# An antibody Fv against a DUF3168 domain-containing protein

The target was a DUF3168 domain-containing protein from Lactobacillaceae.

Target sequence: MPDQELFDRLYQLAQQLGYRVYDHLPMESEPVDYPFVVISDVTLVPATYKDSLGGHFTIDLHVWASGDNRYLVAQIINGLSRLGRGLFLTPHFRFQGRPGANQQQILVDQSVPDTVLMHGVLTLTYDLC

Starting Fv, numbered sequentially along each chain: VH: QVQLKESGPGLVAPSQSLSITCTVSGLPSELPLDNWVRQPPGKGLEWLGMIYHTGSPPYNSTLKSRLSISKDNSKSQIFLKMNSLQTIDDARYYCVRMENDYWGFAYWGQGTLVTVSA VL: QAVVTQESALTTSPGETVTLTCRSSTGAVTDQNFPNWVQEKPDHLFTGLIGATDERMPGVPARFSGSLIGDKAALTITGAQTEDEAIYFCALQLDDEWVFGGGTKLTVL

Backbone model:
Amino acid sequence: MPDQELFDRLYQLAQQLGYRVYDHLPMESEPVDYPFVVISDVTLVPATYKDSLGGHFTIDLHVWASGDNRYLVAQIINGLSRLGRGLFLTPHFRFQGRPGANQQQILVDQSVPDTVLMHGVLTLTYDLC
Amino acid sequence: QVQLKESGPGLVAPSQSLSITCTVSGLPSELPLDNWVRQPPGKGLEWLGMIYHTGSPPYNSTLKSRLSISKDNSKSQIFLKMNSLQTIDDARYYCVRMENDYWGFAYWGQGTLVTVSA
Amino acid sequence: QAVVTQESALTTSPGETVTLTCRSSTGAVTDQNFPNWVQEKPDHLFTGLIGATDERMPGVPARFSGSLIGDKAALTITGAQTEDEAIYFCALQLDDEWVFGGGTKLTVL
Repeated sequence: MPDQELFDRLYQLAQQLGYRVYDHLPMESEPVDYPFVVISDVTLVPATYKDSLGGHFTIDLHVWASGDNRYLVAQIINGLSRLGRGLFLTPHFRFQGRPGANQQQILVDQSVPDTVLMHGVLTLTYDLC
Repeated sequence: QVQLKESGPGLVAPSQSLSITCTVSGLPSELPLDNWVRQPPGKGLEWLGMIYHTGSPPYNSTLKSRLSISKDNSKSQIFLKMNSLQTIDDARYYCVRMENDYWGFAYWGQGTLVTVSA
Repeated sequence: QAVVTQESALTTSPGETVTLTCRSSTGAVTDQNFPNWVQEKPDHLFTGLIGATDERMPGVPARFSGSLIGDKAALTITGAQTEDEAIYFCALQLDDEWVFGGGTKLTVL
């Protein structure tokens, strides 16, 4: 399952690089230290060519920081973006990162009462080789 | 201008513990990734471990049972403790700040020499 | 356990281009190993040169460049200078650890 191996390896790399990483958004009742990263879903976008098992695999990394700290979120996104380039190896698959297809966005989140959070989204894209 | 300075005991008796303090000064980092690296006399570099901004350190697996890395963010200090020293642990010990933008060992202290005397 | 291998010594001349390489015992070196290059000069003066394969650290001269060549990480010095005489270490992120190579002594004559 290439999507699971891509997720597992990306999750592991983000942890190895020093980020606090979750596979789900922590509940409001859970004490969390900011910043943290959420990696939860891999999406396969089918290739348009018949003889390819590939397509584009996309994965969203979510960065959460407290307060109006847009610069911190941008720094984390910039660092994490390096996970989306070059040859990416998993136990049974080879992926090629597509950094030119990556997307990023930083938003203000006020869904938690009386709290301002910065929410960054980084979308990494890979081709299965 | 990040500057790192190691302060250690110099001489340690065999089987005793080593404690080294790294003091960081200059521009603060929001996401510091600080490392301990050693160089035995006339030899190459050996990574000992890293401490994340969250304080949760990974270690060199061959030394893990003897290492403890911690920090005090209020004093901008990083600590290395190593137990059960032997003469094979003779080295110059460095603290090294990694920049997460480059994932690079950017800033090195001058190191502190540790000798385990029999 | 993983071993990172470098040339033990290389000799070049001022103005020449020289390439140092860095190989992993675990397989091909990729961007996911975040190859680093570090320079050691006397007395124990360490300076980071390259991180994440090819990212030159601040203040590092443009003659230093990093790349992947085949299965190896590489440091290229384009137009070597006498001050580049030093020991060069590579480091790779391997299996949750950073592993340094043995270092390459570069002589500039």

Every structure and binding outcome described here came from prediction, with nothing measured experimentally.

## CDR-H2 and the target's Gln16

The first variant changed VH Tyr52 to Gly. The tyrosine lay against the target's Gln16 and Gly18 and hydrogen-bonded to the Gln16 backbone. The mutation was predicted to weaken binding. Glycine made no lasting contact, so the loss probably reflected removal of both the ring's packing and the hydrogen bond.

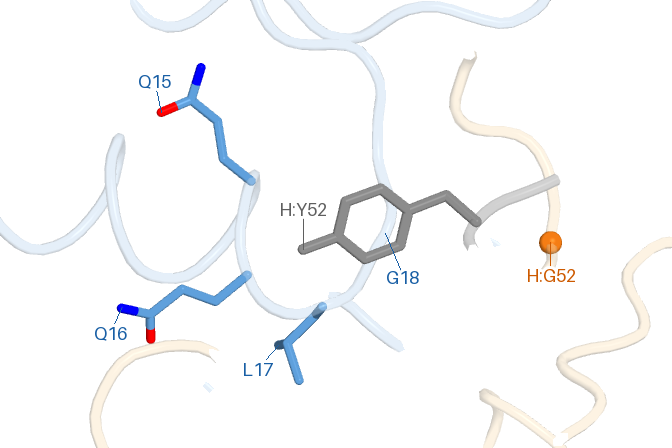
VH Tyr52 to Gly near target Gln16 and Gly18, with the old side chain gray, the new one orange and target residues blue. Each close-up shows one of several predicted models, with close polar atoms joined by dashes; the text goes by what most predictions agree on, which may be fewer bonds.

## The light chain around Arg85 and Phe88

In CDR-L2, VL Asp54 formed a salt bridge with Arg85, in a target loop. Benchmarked against the running best, the Asp54 to Ser variant ranked lower for predicted binding. Serine only grazed Arg85, and a short, neutral side chain presumably could not replace the charge pairing.

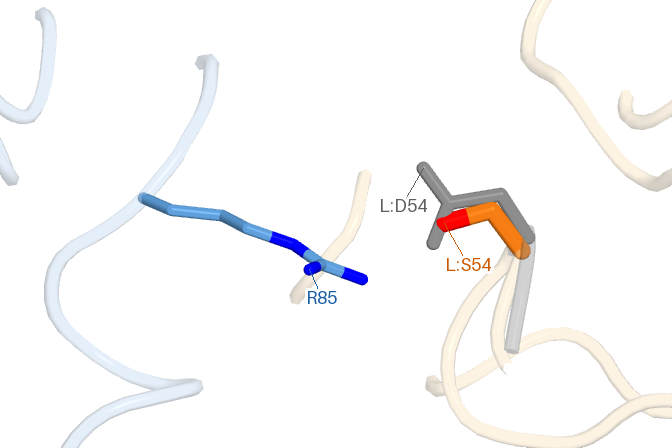
VL Asp54 to Ser beside target Arg85.

VL Gln32, in CDR-L1, rested against the target's Leu13 and Phe88 and hydrogen-bonded to the Arg85 backbone. Carrying Gln32 to Lys, the binder was expected to attach far less firmly. No reliable bound arrangement emerged, so there were no new contacts to interpret. A positive charge may have been poorly tolerated among hydrophobic residues and near arginines.

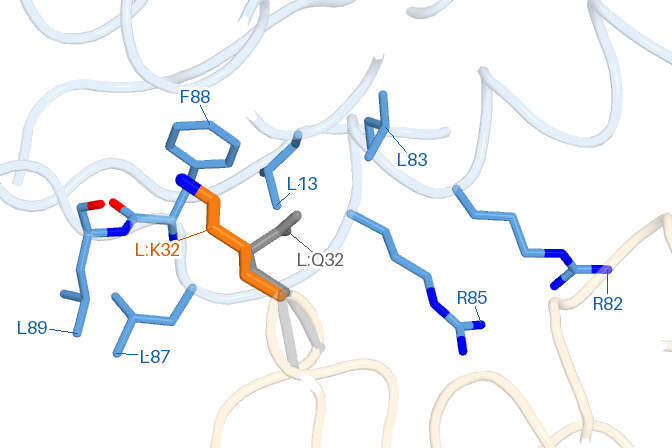
VL Gln32 to Lys, overlaid on the earlier design's pose, with target Leu13, Arg82, Arg85 and Phe88.

The next variant changed the same VL Gln32 to Trp, again replacing the amide beside Leu13 and Phe88. The computed effect was that binding became weaker. Tryptophan reached the target's Arg9, Leu10, Leu13, Phe88 and Tyr126, and hydrogen-bonded to the backbone of Leu83 instead of Arg85. Broader contact was therefore no guarantee of improvement. Together, the substitutions suggested that this site suited a neutral, polar side chain of modest size.

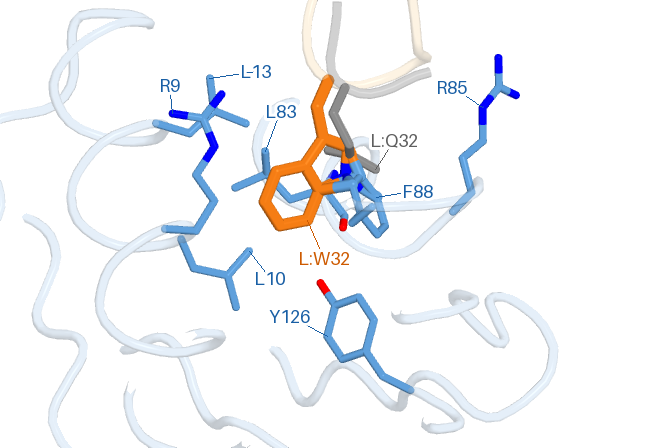
VL Gln32 to Trp among target Arg9, Leu13, Leu83, Phe88 and Tyr126.

## The helix bearing Gln16 and Leu17

VH Leu33, in CDR-H1, made only glancing contact with the target's Leu17. Against the running best, the Leu33 to Ile variant ranked about equally for predicted binding. Isoleucine was just as marginal a contact, so rearranging the hydrocarbon apparently added nothing.

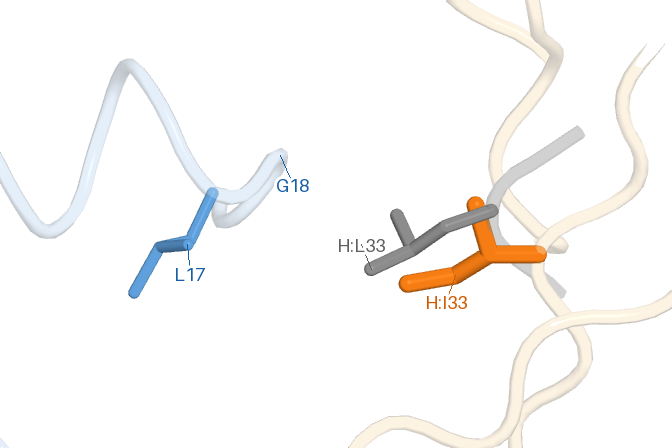
VH Leu33 to Ile near target Leu17 and Gly18.

VL Asp96, in CDR-L3, leaned on the target's Gln16. With Asp96 changed to Lys, the binder was predicted to attach about as firmly as before. Lysine also leaned on Gln16, whose neutral side chain seemed indifferent to the reversed charge. Aspartate was retained.

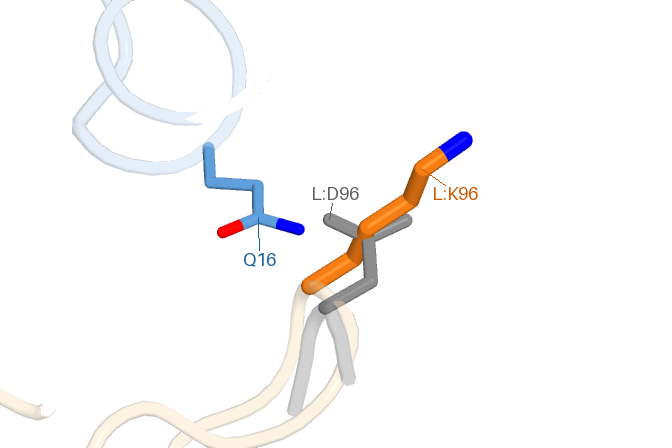
VL Asp96 to Lys beside target Gln16.

## CDR-L2 and the target's arginines

VL Glu55 lay along the target's helical Arg82 and formed a salt bridge with it. Changing Glu55 to Asp left expected binding neither stronger nor weaker. The shorter acid gave up the packing but kept the salt bridge, while VL Ala52 came against Arg82. The preserved charge probably mattered more than length. Glutamate stayed.

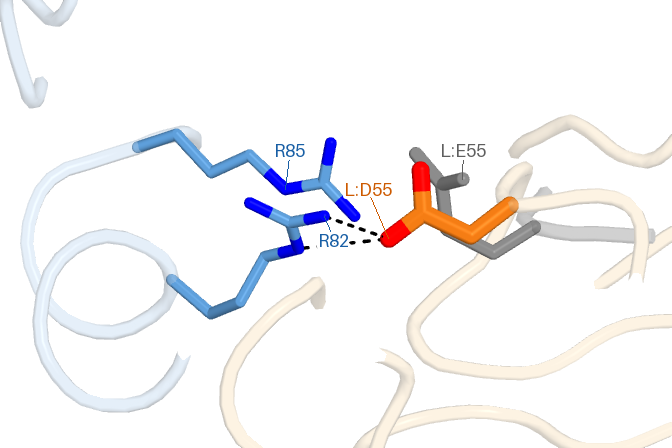
VL Glu55 to Asp near target Arg82 and Arg85.

Another variant changed VL Asp54, the salt-bridge partner of the target's Arg85, to Tyr. It ranked below the running best for predicted binding. The ring settled against Arg85, but the salt bridge was gone, as was the one from VL Asp31 to that arginine. With both serine and tyrosine falling short, negative charge appeared to be what this position needed.

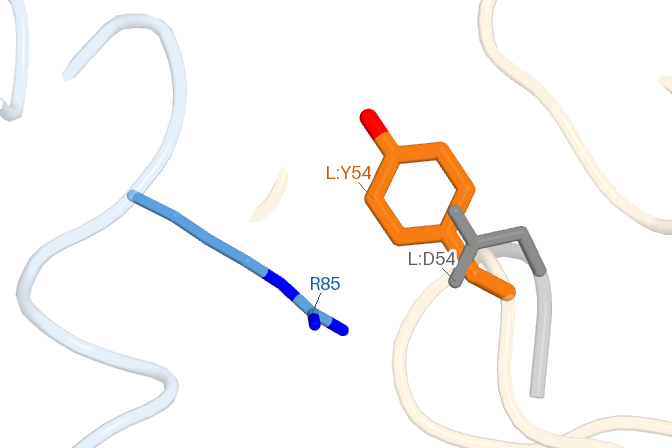
VL Asp54 to Tyr beside target Arg85.

## CDR-H1 and the Leu17 backbone

VH Leu33, which only brushed the target's Leu17, was next changed to Gln. Carrying this mutation, the binder was predicted to attach more firmly, and the variant became the running best. Glutamine hydrogen-bonded to the Leu17 backbone. Backbone groups at a helix end often lack partners, and an amide could probably satisfy one where neither leucine nor isoleucine could.

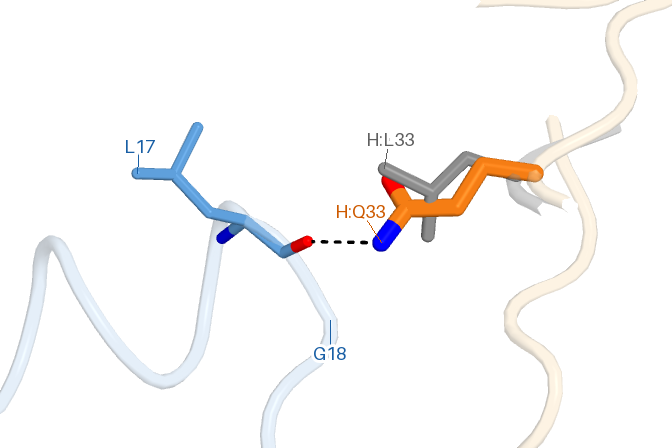
VH Leu33 to Gln near target Leu17 and Gly18.

## CDR-L2 at Arg82

VL Glu55 to Asp was tried again, now alongside VH Gln33. The glutamate still lay against the target's Arg82 and paired with its charge. The modelled effect on binding was negligible. Aspartate again preserved the salt bridge, suggesting that either acid would serve, and the running best was unchanged.

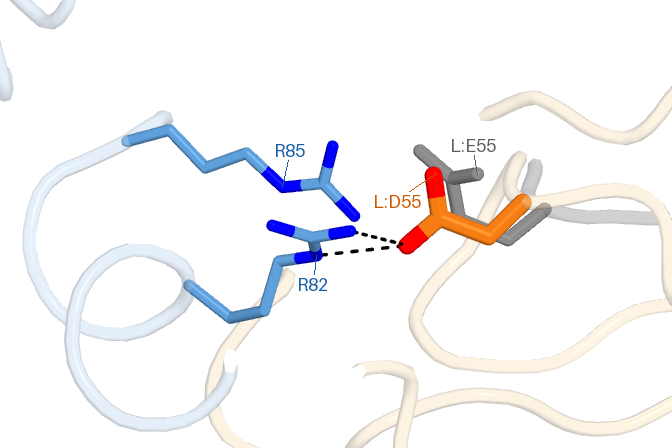
VL Glu55 to Asp with target Arg82 and Arg85.

## The heavy chain near Pro35, Gln75 and Leu72

VH His53, in CDR-H2, scarcely reached the target's Gly18. The His53 to Trp variant ranked above the running best for predicted binding and replaced it. Tryptophan extended onto Arg20 and Pro35 in the target's loops, and VL Gln32 gained a hydrogen bond to the Leu89 backbone. Proline rings and arginine side chains both pack well against aromatic faces, so the larger ring probably made use of previously unused surface.

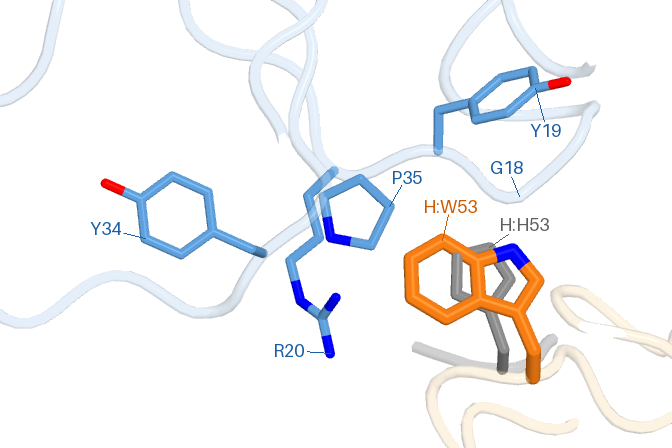
VH His53 to Trp near target Gly18, Arg20 and Pro35.

VH Asn100, in CDR-H3, had hydrogen-bonded to the target's Tyr19 at the start and now did so to Gln75. With Asn100 changed to Leu, the binder was expected to attach less firmly. Leucine only skimmed Tyr19 and Gly79. VH Trp53 also lost contact with Arg20, and VL Phe34 with Arg82. Despite its similar size, leucine could not supply the hydrogen bond, which may have helped to seat the Fv.

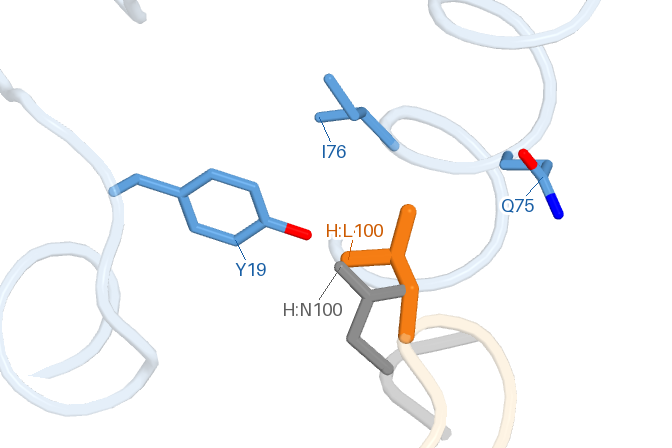
VH Asn100 to Leu near target Tyr19, Gln75 and Ile76.

VH Glu30, in CDR-H1, rested on the target's helical Leu72. Changing Glu30 to Pro had little predicted effect on binding. Proline kept that contact, and VH Leu31 picked up Pro35. The Leu72 contact apparently did not depend on charge, and the mutation was not carried forward.

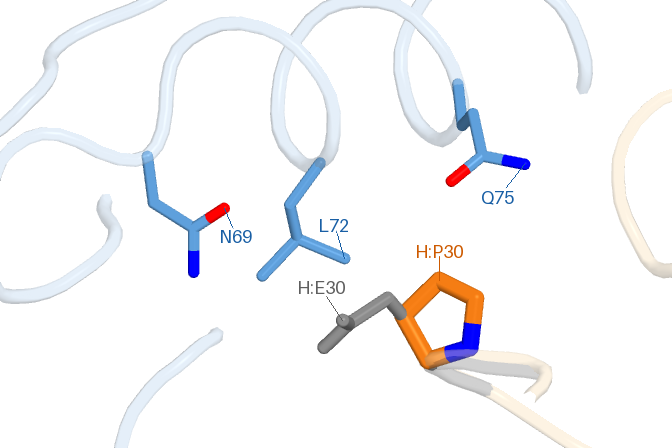
VH Glu30 to Pro near target Asn69, Leu72 and Gln75.

## CDR-L2 between Leu17 and Leu83

VL Ala52 touched the target's Arg82 and hydrogen-bonded to Arg85 through its own backbone. Compared with the running best, the Ala52 to Trp variant ranked higher for predicted binding and was kept. Tryptophan lost that hydrogen bond but lay across Leu17, Gly79, Arg82 and Leu83, probably covering a largely hydrophobic patch beyond alanine's reach.

Other contacts shifted too. VH Glu30 gained a hydrogen bond to Asn69, VH Leu31 moved from Ile76 to Pro35, and VL Phe34 reached Leu13. VH Tyr52 lost contact with Leu17, and VH Asp101 lost its backbone hydrogen bond to Arg82.

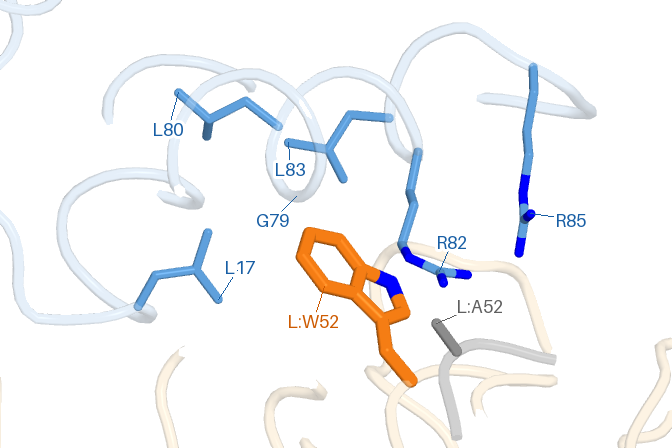
VL Ala52 to Trp among target Leu17, Gly79, Arg82 and Leu83.

## The assembled interface

The best design overall combined VH Leu33 to Gln, VH His53 to Trp and VL Ala52 to Trp. Its predicted binding was far better than that of the starting Fv, and its interface was modelled with confidence.

Final sequence: VH: QVQLKESGPGLVAPSQSLSITCTVSGLPSELPQDNWVRQPPGKGLEWLGMIYWTGSPPYNSTLKSRLSISKDNSKSQIFLKMNSLQTIDDARYYCVRMENDYWGFAYWGQGTLVTVSA VL: QAVVTQESALTTSPGETVTLTCRSSTGAVTDQNFPNWVQEKPDHLFTGLIGWTDERMPGVPARFSGSLIGDKAALTITGAQTEDEAIYFCALQLDDEWVFGGGTKLTVL

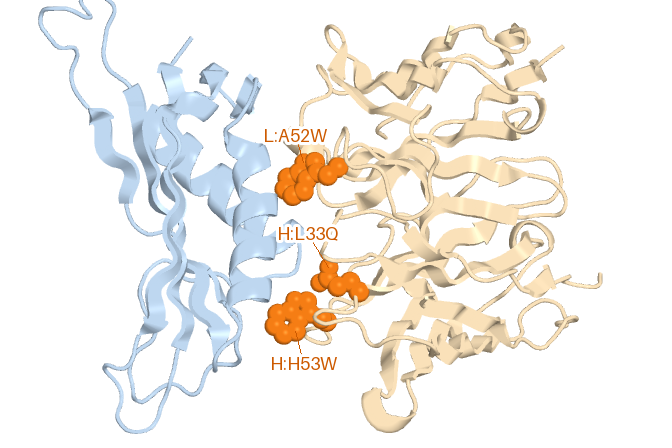
The final complex, with the target pale blue, the binder pale orange and side chains that differ from the start as orange spheres.

For this target, the predictions favored large aromatic side chains at VL Trp52, over the Leu17 and Leu83 patch, at VH Trp53, against Pro35, and at VH Tyr52, beside Gln16 and Gly18. They favored neutral amides for hydrogen bonding, with VH Gln33 meeting the Leu17 backbone, VH Asn100 meeting Tyr19 and Gln75, and VL Gln32 meeting the Leu89 backbone. Arg82 and Arg85 were best faced with acids, notably VL Asp54, supported by VL Asp31 and either glutamate or aspartate at VL position 55.

VH position 30 and VL position 96 tolerated the changes tried. The predictions argued against neutralizing VL Asp54, stripping the ring from VH Tyr52, replacing VH Asn100 with leucine, or putting tryptophan or, above all, lysine in place of VL Gln32.